Substitutions in a Minibinder Against the CRISPR Protein Csm2

The target is Csm2, a protein of the Cms CRISPR system from Spirochaetales; the sequence used may be one domain of it.

Target sequence: MTDNNQGKAAWRAGYNQRPVQQAANLPSLPSLLTENGKLNAELFKEELLTQIAKAIQNVSKSQMRKVFDEVKRHKFALEAGQKWEDIYPQVLMQKAKISYLCKRKSEDNKIDESYYNNLKKLIFQLADDCRSAEAYKAYATFLEALYGYYYEIARRK

Starting binder, a minibinder of 64 residues: MSEDFLKMTEEELEDFLDNLFNALLPVILKAVAKGMSEEDFFKMVDKFIDIYPATMKEWREANQ

The two are predicted to dock like this:
Amino acid sequence: MTDNNQGKAAWRAGYNQRPVQQAANLPSLPSLLTENGKLNAELFKEELLTQIAKAIQNVSKSQMRKVFDEVKRHKFALEAGQKWEDIYPQVLMQKAKISYLCKRKSEDNKIDESYYNNLKKLIFQLADDCRSAEAYKAYATFLEALYGYYYEIARRK
Amino acid sequence: MSEDFLKMTEEELEDFLDNLFNALLPVILKAVAKGMSEEDFFKMVDKFIDIYPATMKEWREANQ
Repeated sequence: MTDNNQGKAAWRAGYNQRPVQQAANLPSLPSLLTENGKLNAELFKEELLTQIAKAIQNVSKSQMRKVFDEVKRHKFALEAGQKWEDIYPQVLMQKAKISYLCKRKSEDNKIDESYYNNLKKLIFQLADDCRSAEAYKAYATFLEALYGYYYEIARRK
Repeated sequence: MSEDFLKMTEEELEDFLDNLFNALLPVILKAVAKGMSEEDFFKMVDKFIDIYPATMKEWREANQ
């Protein structure tokens, strides 16, 4: 029995074969920085963070922690004075690592695969927007907020 | 060659492949610092990533 709608009967006998809108996919993301180079507040809207958290909710907590901790370490390195040019190769590393993880999961579990594919898309979009130390710091700040929303709904195992 | 990986458990093989990828990736990245294009970096990464399913397939065929 489907329960897509609270309080609605039904529903929708036979699931009515409507095309699924893009609700199962990762939402479009605002840029990390505004045109003025400031942290983009649109990234922190509760509705957006909740949608993203749902799109990645079956990624394991251990994998999400690894991603978050790595980016946080590089943010601290930038704050301690390391040059962006020395941190940028870590962005390439992150994209390679998430590509490997996604490939590994596509071989293991088709149900979880879609959540790992969403994580890959998320990381690629954010990493491609990381063109400066300030953008990377915004990326790390966004991931910290997202991790809080994700943690609330992630599977316990 | 008779490979020791065919005698590993599935979990041991998966861990070995994960560790190999993580150890080799920084080495490949040093080539970018010396002038390899980012495009060529990702071509090399893609080739390595494809080792995983090929190796697991061979392991599974040997351990049916």

Nothing described here was made or tested in a laboratory: the structures and the effects on binding are all computed predictions.

Trial 1 tested the substitution L29I, in helix 1 of the binder, with the starting design as the running best. The predicted outcome of L29I was no real change in binding to the target. Leu29 lay against Pro89, Leu92 and Met93 of the target, and Ile29 met the same residues. Leucine and isoleucine are both greasy and equal in size, which probably explains why the exchange mattered so little. The running best kept Leu29.

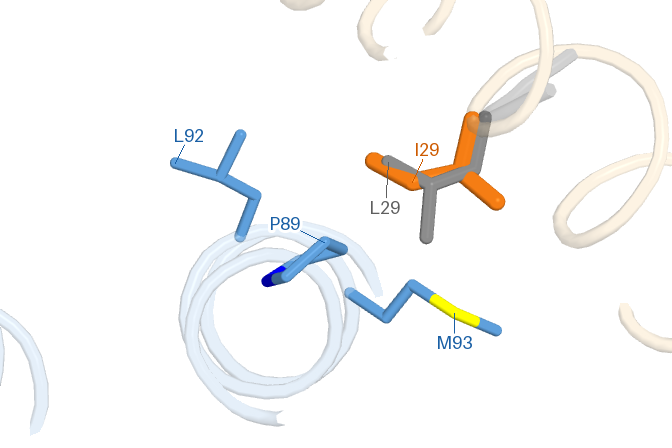
L29I beside target residues Pro89, Leu92 and Met93, with the old side chain in gray, the new one in orange and the target in blue. Here and below, any dashes link polar atoms that lie close in one sampled model; the discussion ignores those that don't recur across predictions.

Trial 2 tested I28L, one position earlier in helix 1. Put simply, I28L was predicted to make this binder stick to the target more tightly. Neither Ile28 nor Leu28 had a lasting contact with the target, so any benefit had to be indirect. The one recorded difference was in helix 2, where the binder's Phe48 now rested against target Tyr100. A small shift within the binder may be responsible, but the contacts do not prove it. I28L was carried forward into the running best.

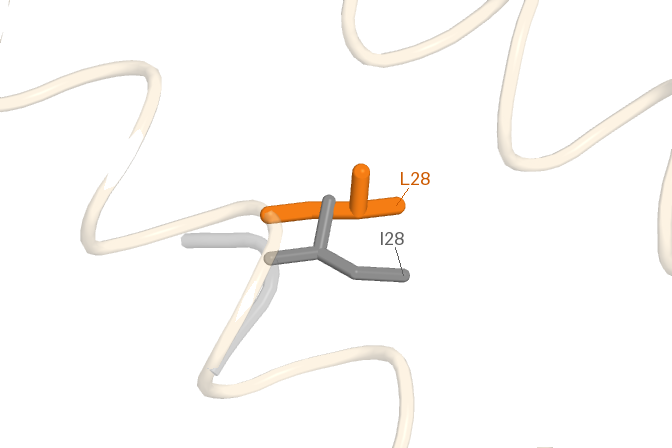
I28L in helix 1, with no target residue close enough to be drawn.

Trial 3 tested E38L, near the start of helix 2. For the E38L variant, predicted affinity for the target relative to the running best fell, and by a large margin. Glu38 had formed a hydrogen bond to target Tyr88 while also lying against Tyr88 and Leu92. Leu38 kept only the contact with Leu92. Leucine's side chain cannot hydrogen bond, so the loss of that polar link is a likely reason for the drop. The contact between Phe48 and Tyr100 disappeared as well. Glu38 stayed in the running best.

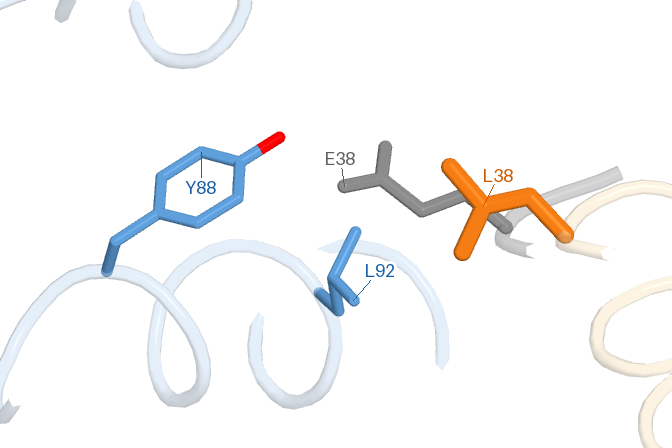
E38L beside target residues Tyr88 and Leu92.

Trial 4 tested F42H, also in helix 2. Against the target, F42H made for a worse binder in the predictions. Phe42 had covered target Leu92 and the side chain of Lys95, whereas His42 only grazed them. Histidine is smaller and more polar than phenylalanine, so it was probably a poorer partner for a greasy residue such as Leu92. The running best kept Phe42.

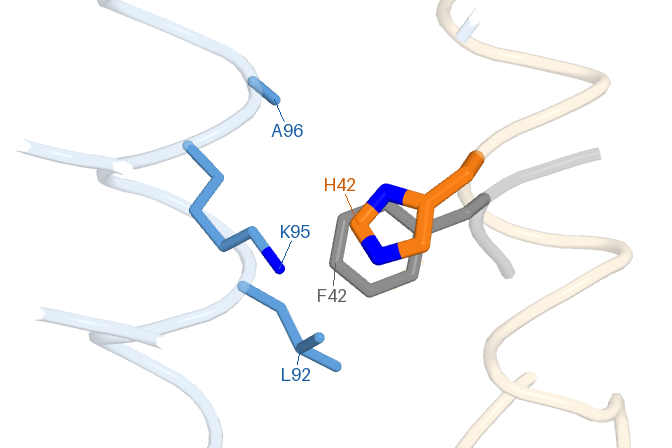
F42H beside target residues Leu92, Lys95 and Ala96.

Trial 5 tested V45M, one helical turn further along helix 2. Annotation for V45M: strongly affinity-reducing, as predicted. Val45 touched target Ala96, and so did Met45, so the direct contact survived on paper. What vanished was the contact between the binder's Phe48 and target Tyr100. Methionine is longer than valine, and the extra length may have been hard to fit at this spot. Val45 remained in the running best.

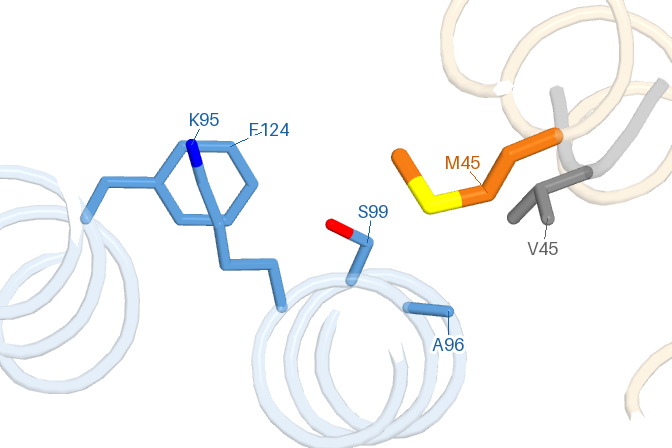
V45M beside target residues Lys95, Ala96, Ser99 and Phe124.

Trial 6 tested R60K, near the far end of helix 2. It would seem from the modelling that R60K left affinity for the target where it was. Arg60 made only marginal contact with target Glu107, and Lys60 made none that lasted. Because the original contact was so slight, there was probably little to lose. The substitution also kept the positive charge. The running best still carried Arg60.

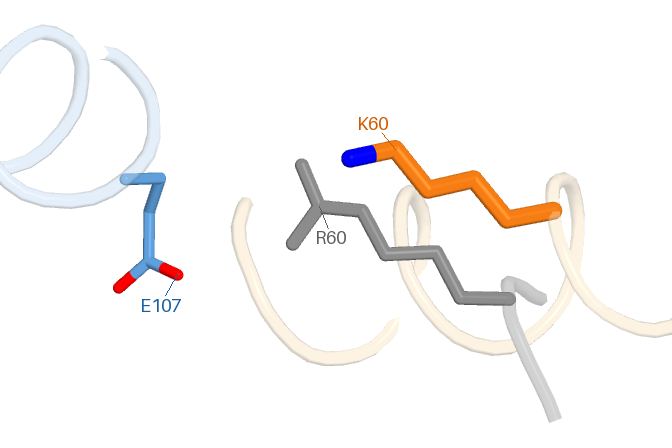
R60K beside target residue Glu107.

Trial 7 tested V32R/Y52Q/R60H together, one change in helix 1 and two in helix 2. The predicted outcome of V32R/Y52Q/R60H was a large loss of binding to the target. In the running best, Val32 brushed Leu92, Arg60 brushed Glu107, and Tyr52 had the most to offer, lying against Tyr100, Arg104 and Glu107. The model could not place the variant reliably on the target, so there were no new contacts to compare. Losing the aromatic ring at position 52 may have hurt, but the trial cannot separate the three changes. None was kept.

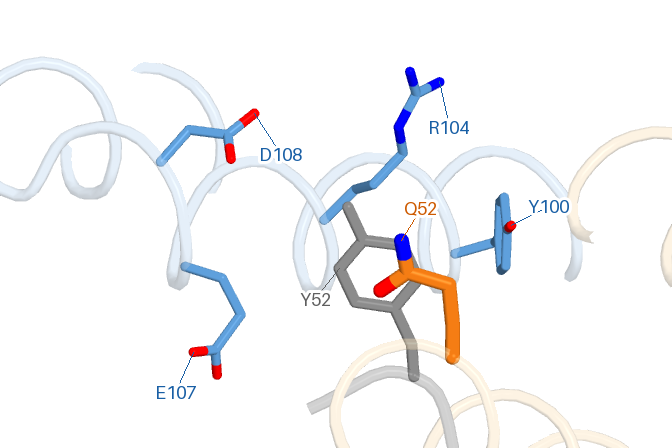
Y52Q, from the V32R/Y52Q/R60H variant, beside target residues Tyr100, Arg104, Glu107 and Asp108.

Trial 8 tested L29W, returning to the position of trial 1. Put simply, L29W was predicted to make this binder stick to the target far less tightly. Trp29 met the same target residues as Leu29: Pro89, Leu92 and Met93. Phe42 picked up a contact with Ala96, while Phe48 lost its contact with Tyr100. Tryptophan is much bulkier than leucine, whereas the isoleucine of trial 1 was not, so size is the likely problem here. Leu29 stayed.

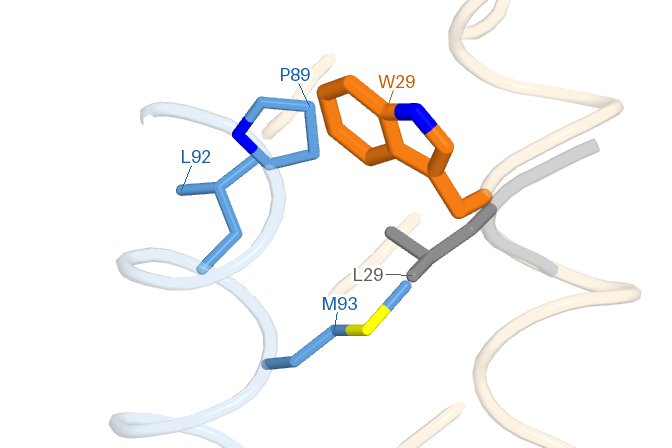
L29W beside target residues Pro89, Leu92 and Met93.

Trial 9 tested F21M, in helix 1. For the F21M variant, predicted affinity for the target relative to the running best fell. Phe21 had lain across target Ala96, Lys97 and Tyr100, but Met21 held on to Tyr100 alone. Nearby, the binder's Leu25 lost its contact with Lys97, and Phe48 again came away from Tyr100. Methionine lacks phenylalanine's broad aromatic ring, which probably accounts for some of the lost coverage. The running best kept Phe21.

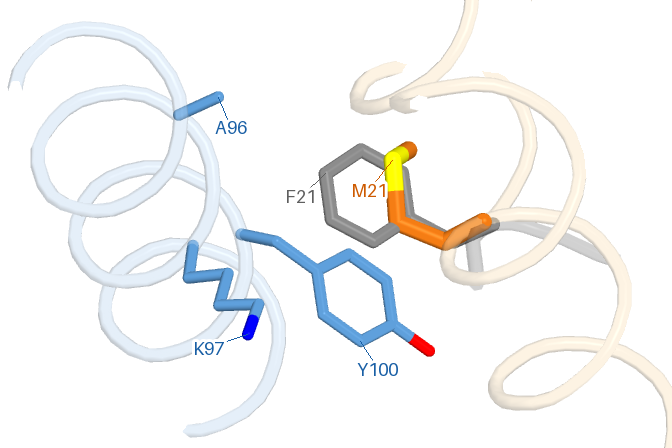
F21M beside target residues Ala96, Lys97 and Tyr100.

Trial 10 tested L25R/V32I/Y52E, with two changes in helix 1 and one in helix 2. Against the target, L25R/V32I/Y52E made for a much worse binder, by prediction. Leu25 had covered Met93, Ala96 and Lys97; Arg25 kept Met93 and added a hydrogen bond to Gln90. Ile32 sat more firmly against Leu92 than Val32 had, but Glu52 kept only Tyr100 of Tyr52's partners. Elsewhere in the binder, Glu14 and Asp15 formed new salt bridges with target Lys105 and Lys66, and Leu17 reached Arg104, while Asp18 lost its hydrogen bonds to Tyr100. The new polar links evidently did not make up for what was lost, though no single substitution can be blamed. The running best was unchanged.

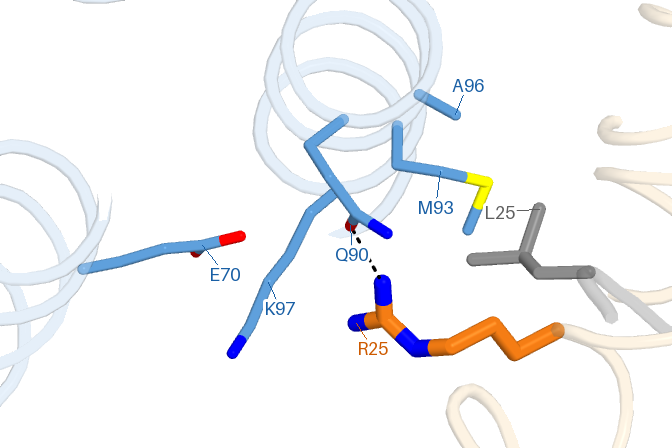
L25R, from the L25R/V32I/Y52E variant, beside target residues Glu70, Gln90, Met93, Ala96 and Lys97.

Trial 11 tested E14I, in the first half of helix 1. Annotation for E14I: affinity-enhancing, as predicted. Glu14 had formed a salt bridge with target Arg104, but it also sat close to Asp108, which carries the same negative charge. Ile14 only skimmed both residues. Meanwhile the binder's Tyr52 gained a hydrogen bond to Asp108 and lay against it, and Arg60 formed a salt bridge with it. Removing a negative charge near Asp108 probably helped. Phe48 lost its contact with Tyr100 here too, so that contact is no dependable sign of a better design. E14I joined I28L in the running best.

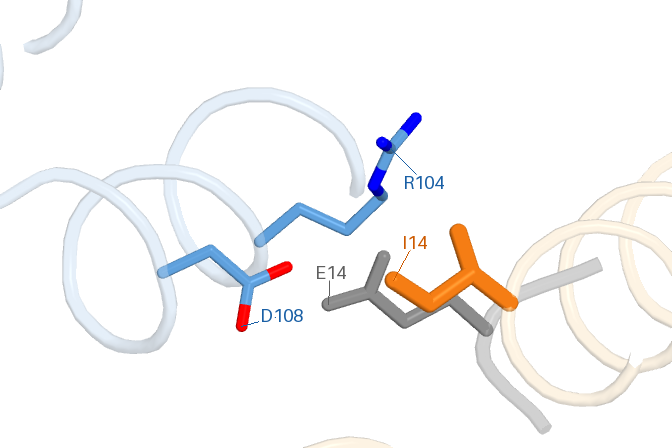
E14I beside target residues Arg104 and Asp108.

Trial 12 tested I14T, at the position just changed. It would seem from the modelling that I14T left affinity for the target where it was. Ile14 had skimmed Arg104 and Asp108, and Thr14 skimmed only Arg104. Neither side chain is charged, so both avoid the repulsion that Glu14 would have faced, which fits the idea that charge mattered more than shape here. The running best kept Ile14.

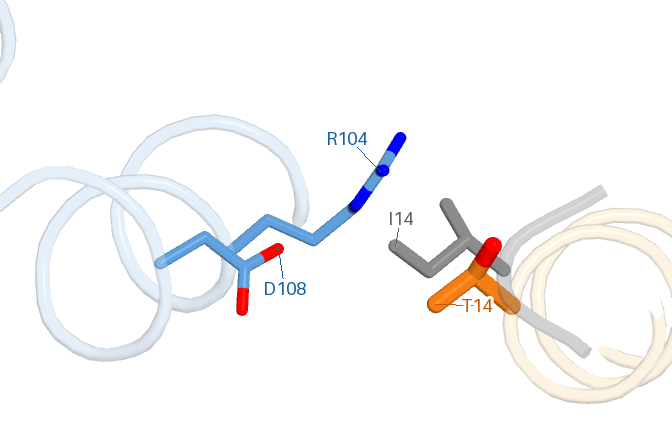
I14T beside target residues Arg104 and Asp108.

Trial 13 tested M56L, in the later part of helix 2. The predicted outcome of M56L was a loss of binding to the target. Met56 had made only glancing contact with target Glu107, and Leu56 made none that persisted. Phe48 regained its contact with Tyr100, yet the design still fared worse. So faint a contact hardly explains the result, and the cause remains open. Met56 stayed in the running best.

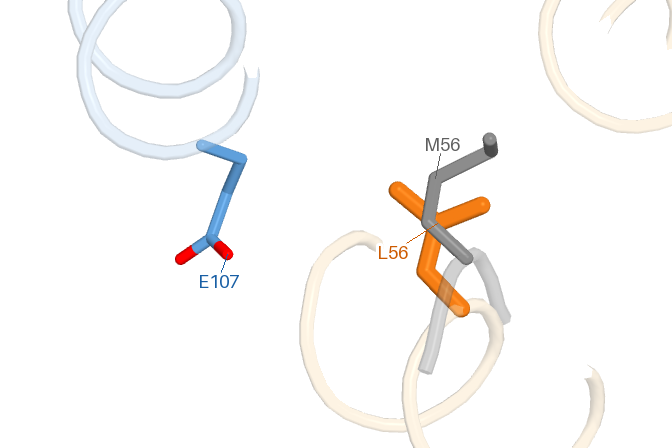
M56L beside target residue Glu107.

Trial 14 tested D18E/V45A/A54G, one change in helix 1 and two in helix 2. Put simply, D18E/V45A/A54G was predicted to make this binder stick to the target more tightly. Asp18 had a salt bridge with Arg104 and hydrogen bonds to Tyr100, one of them from its backbone. Glu18 kept that backbone bond and its contact with Tyr100, but not the rest. Ala45 touched Ala96 more lightly than Val45 had, and position 54 did not reach the target before or after. Ile14 now lay against Arg104, while Phe21 lost Lys97. On balance the contacts do not explain the gain, and it cannot be divided among the three substitutions. All three were carried forward.

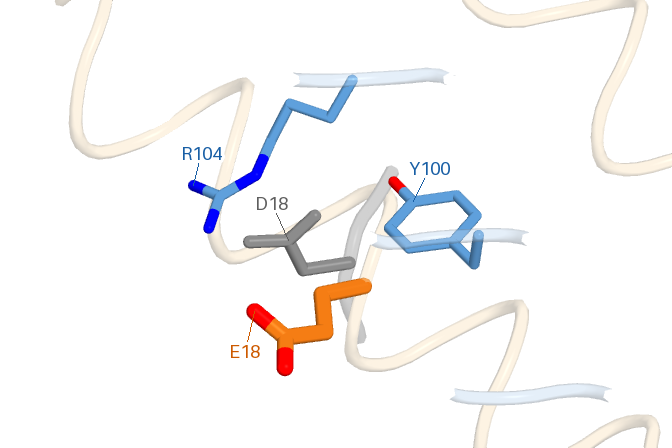
D18E, from the D18E/V45A/A54G variant, beside target residues Tyr100 and Arg104.

Trial 15 tested E58K, near the end of helix 2. For the E58K variant, predicted affinity for the target relative to the running best fell sharply. Neither Glu58 nor Lys58 had a lasting contact with the target. The recorded change was at Tyr52, which no longer lay against target Tyr100. The substitution reverses a charge, which may have disturbed the binder itself, but the contacts cannot confirm that. Glu58 was retained.

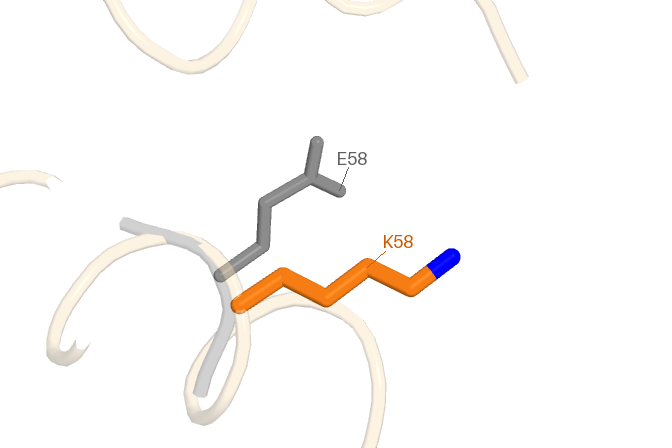
E58K in helix 2, with no target residue close enough to be drawn.

Trial 16 tested L25I/F41L/Y52H, spread over both helices. Against the target, L25I/F41L/Y52H made for a much worse binder, by prediction. In the running best, Leu25 covered Met93, Ala96 and Lys97; Phe41 covered Leu92 and Ala96; and Tyr52 lay against Tyr100, Arg104, Glu107 and Asp108, with a hydrogen bond to Asp108. The variant had no trustworthy placement, so its contacts cannot be read. The two aromatic residues lost some of their bulk, a plausible weakness, but the blame cannot be shared out from this trial. None of the three was kept.

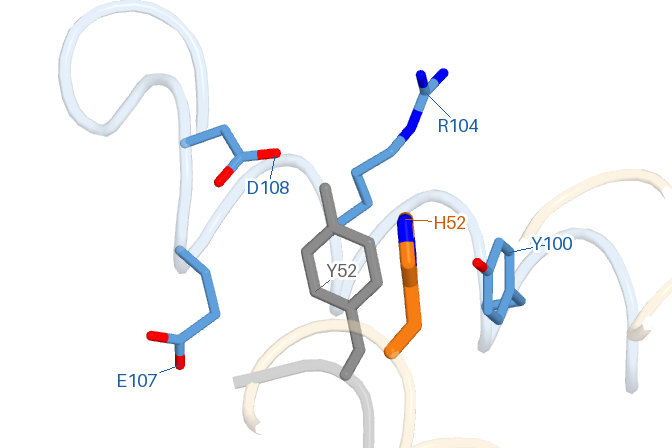
Y52H, from the L25I/F41L/Y52H variant laid onto the earlier design's pose, beside target residues Tyr100, Arg104, Glu107 and Asp108.

Trial 17 tested I49D, in the middle of helix 2. Annotation for I49D: strongly affinity-reducing, as predicted. Ile49 had nestled against target Ser99, Tyr100 and Lys103. With Asp49, the model no longer found a dependable way to dock the binder. Aspartate is charged and smaller than isoleucine, so it probably could not replace the greasy contact, even with positively charged Lys103 nearby. Ile49 stayed.

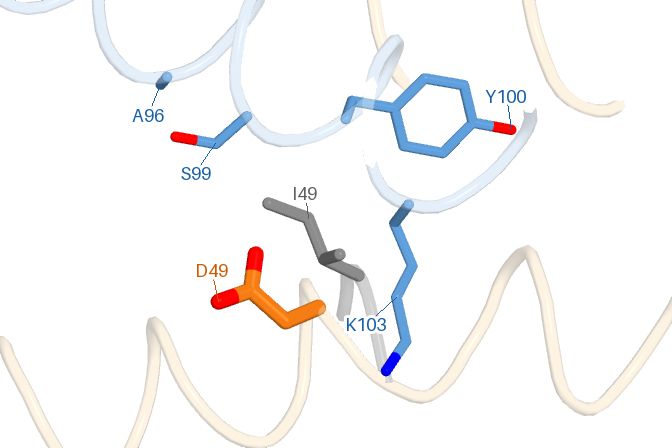
I49D, laid onto the earlier design's pose, beside target residues Ala96, Ser99, Tyr100 and Lys103.

Trial 18 tested F21L/F41W/I49M, one change in helix 1 and two in helix 2. It would seem from the modelling that F21L/F41W/I49M left affinity for the target much lower. Phe21 had touched Ala96 and Tyr100, Phe41 had touched Leu92 and Ala96, and Ile49 had touched Ser99, Tyr100 and Lys103. Once more, the variant's position on the target was too uncertain to interpret. Three contact residues changed size or shape at once, which may have spoiled the fit, but their separate effects are unknown. The running best was unchanged.

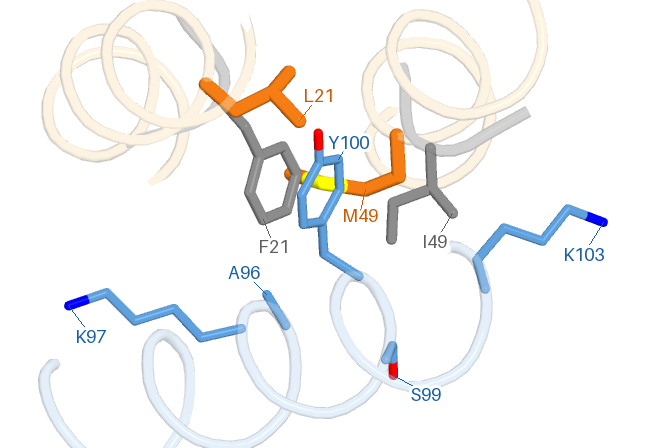
I49M and F21L, from the F21L/F41W/I49M variant laid onto the earlier design's pose, beside target residues Ala96, Lys97, Ser99, Tyr100 and Lys103.

Trial 19 tested F41L alone, a substitution already seen in company in trial 16. The predicted outcome of F41L was a large loss of binding to the target. Phe41 had covered Leu92 and Ala96, and Leu41 held neither. Tyr52 also lost its contact with Tyr100. Leucine is greasy too, so the smaller size and missing ring are the likelier faults. This result suggests that F41L contributed to the poor showing of trial 16. Phe41 stayed.

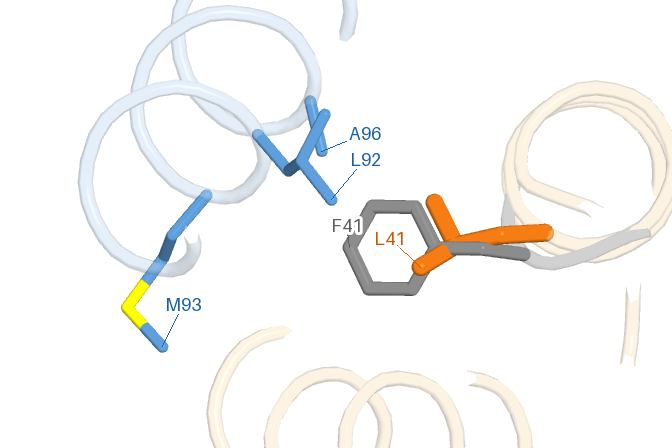
F41L beside target residues Leu92, Met93 and Ala96.

The overall best was therefore the design from trial 14, which carried E14I, D18E, I28L, V45A and A54G. It was predicted to bind far better than the starting design.

Final binder: MSEDFLKMTEEELIDFLENLFNALLPVLLKAVAKGMSEEDFFKMADKFIDIYPGTMKEWREANQ

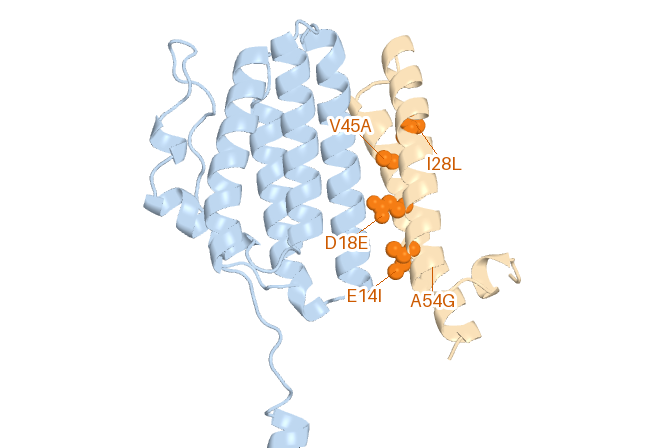
The whole final complex, with the target in pale blue, the binder in pale orange and the side chains that differ from the start as orange spheres.

What the predictions favor for this target is a greasy, well-fitted core with a few polar links around it. Phe21, Phe41 and Phe42 covered the stretch from Leu92 to Tyr100, and the single substitutions tried there, to methionine, leucine and histidine respectively, all lost ground. Position 29 called for a medium-sized greasy side chain: isoleucine served as well as leucine, while tryptophan did not. Ile49 also belongs to this core, and a charge there was strongly disfavored. Leu25 and Tyr52 look valuable, but they were changed only alongside other residues, so the case for them is weaker.

Among the polar positions, Glu38 was worth keeping for its link to target Tyr88. Near Asp108, the predictions favored an uncharged residue at position 14, with Tyr52 and Arg60 of the binder free to engage that aspartate. Losing salt bridges to Arg104 did not prevent improvement, so a salt bridge is not valuable in every setting.

At position 45, methionine was strongly disfavored, while alanine appeared in a winning combination, which hints that small is safer. Finally, I28L, M56L and E58K shifted the predictions with little or no direct contact to account for it. Residues beyond the interface therefore deserve care too, and substitutions there are best tried one at a time.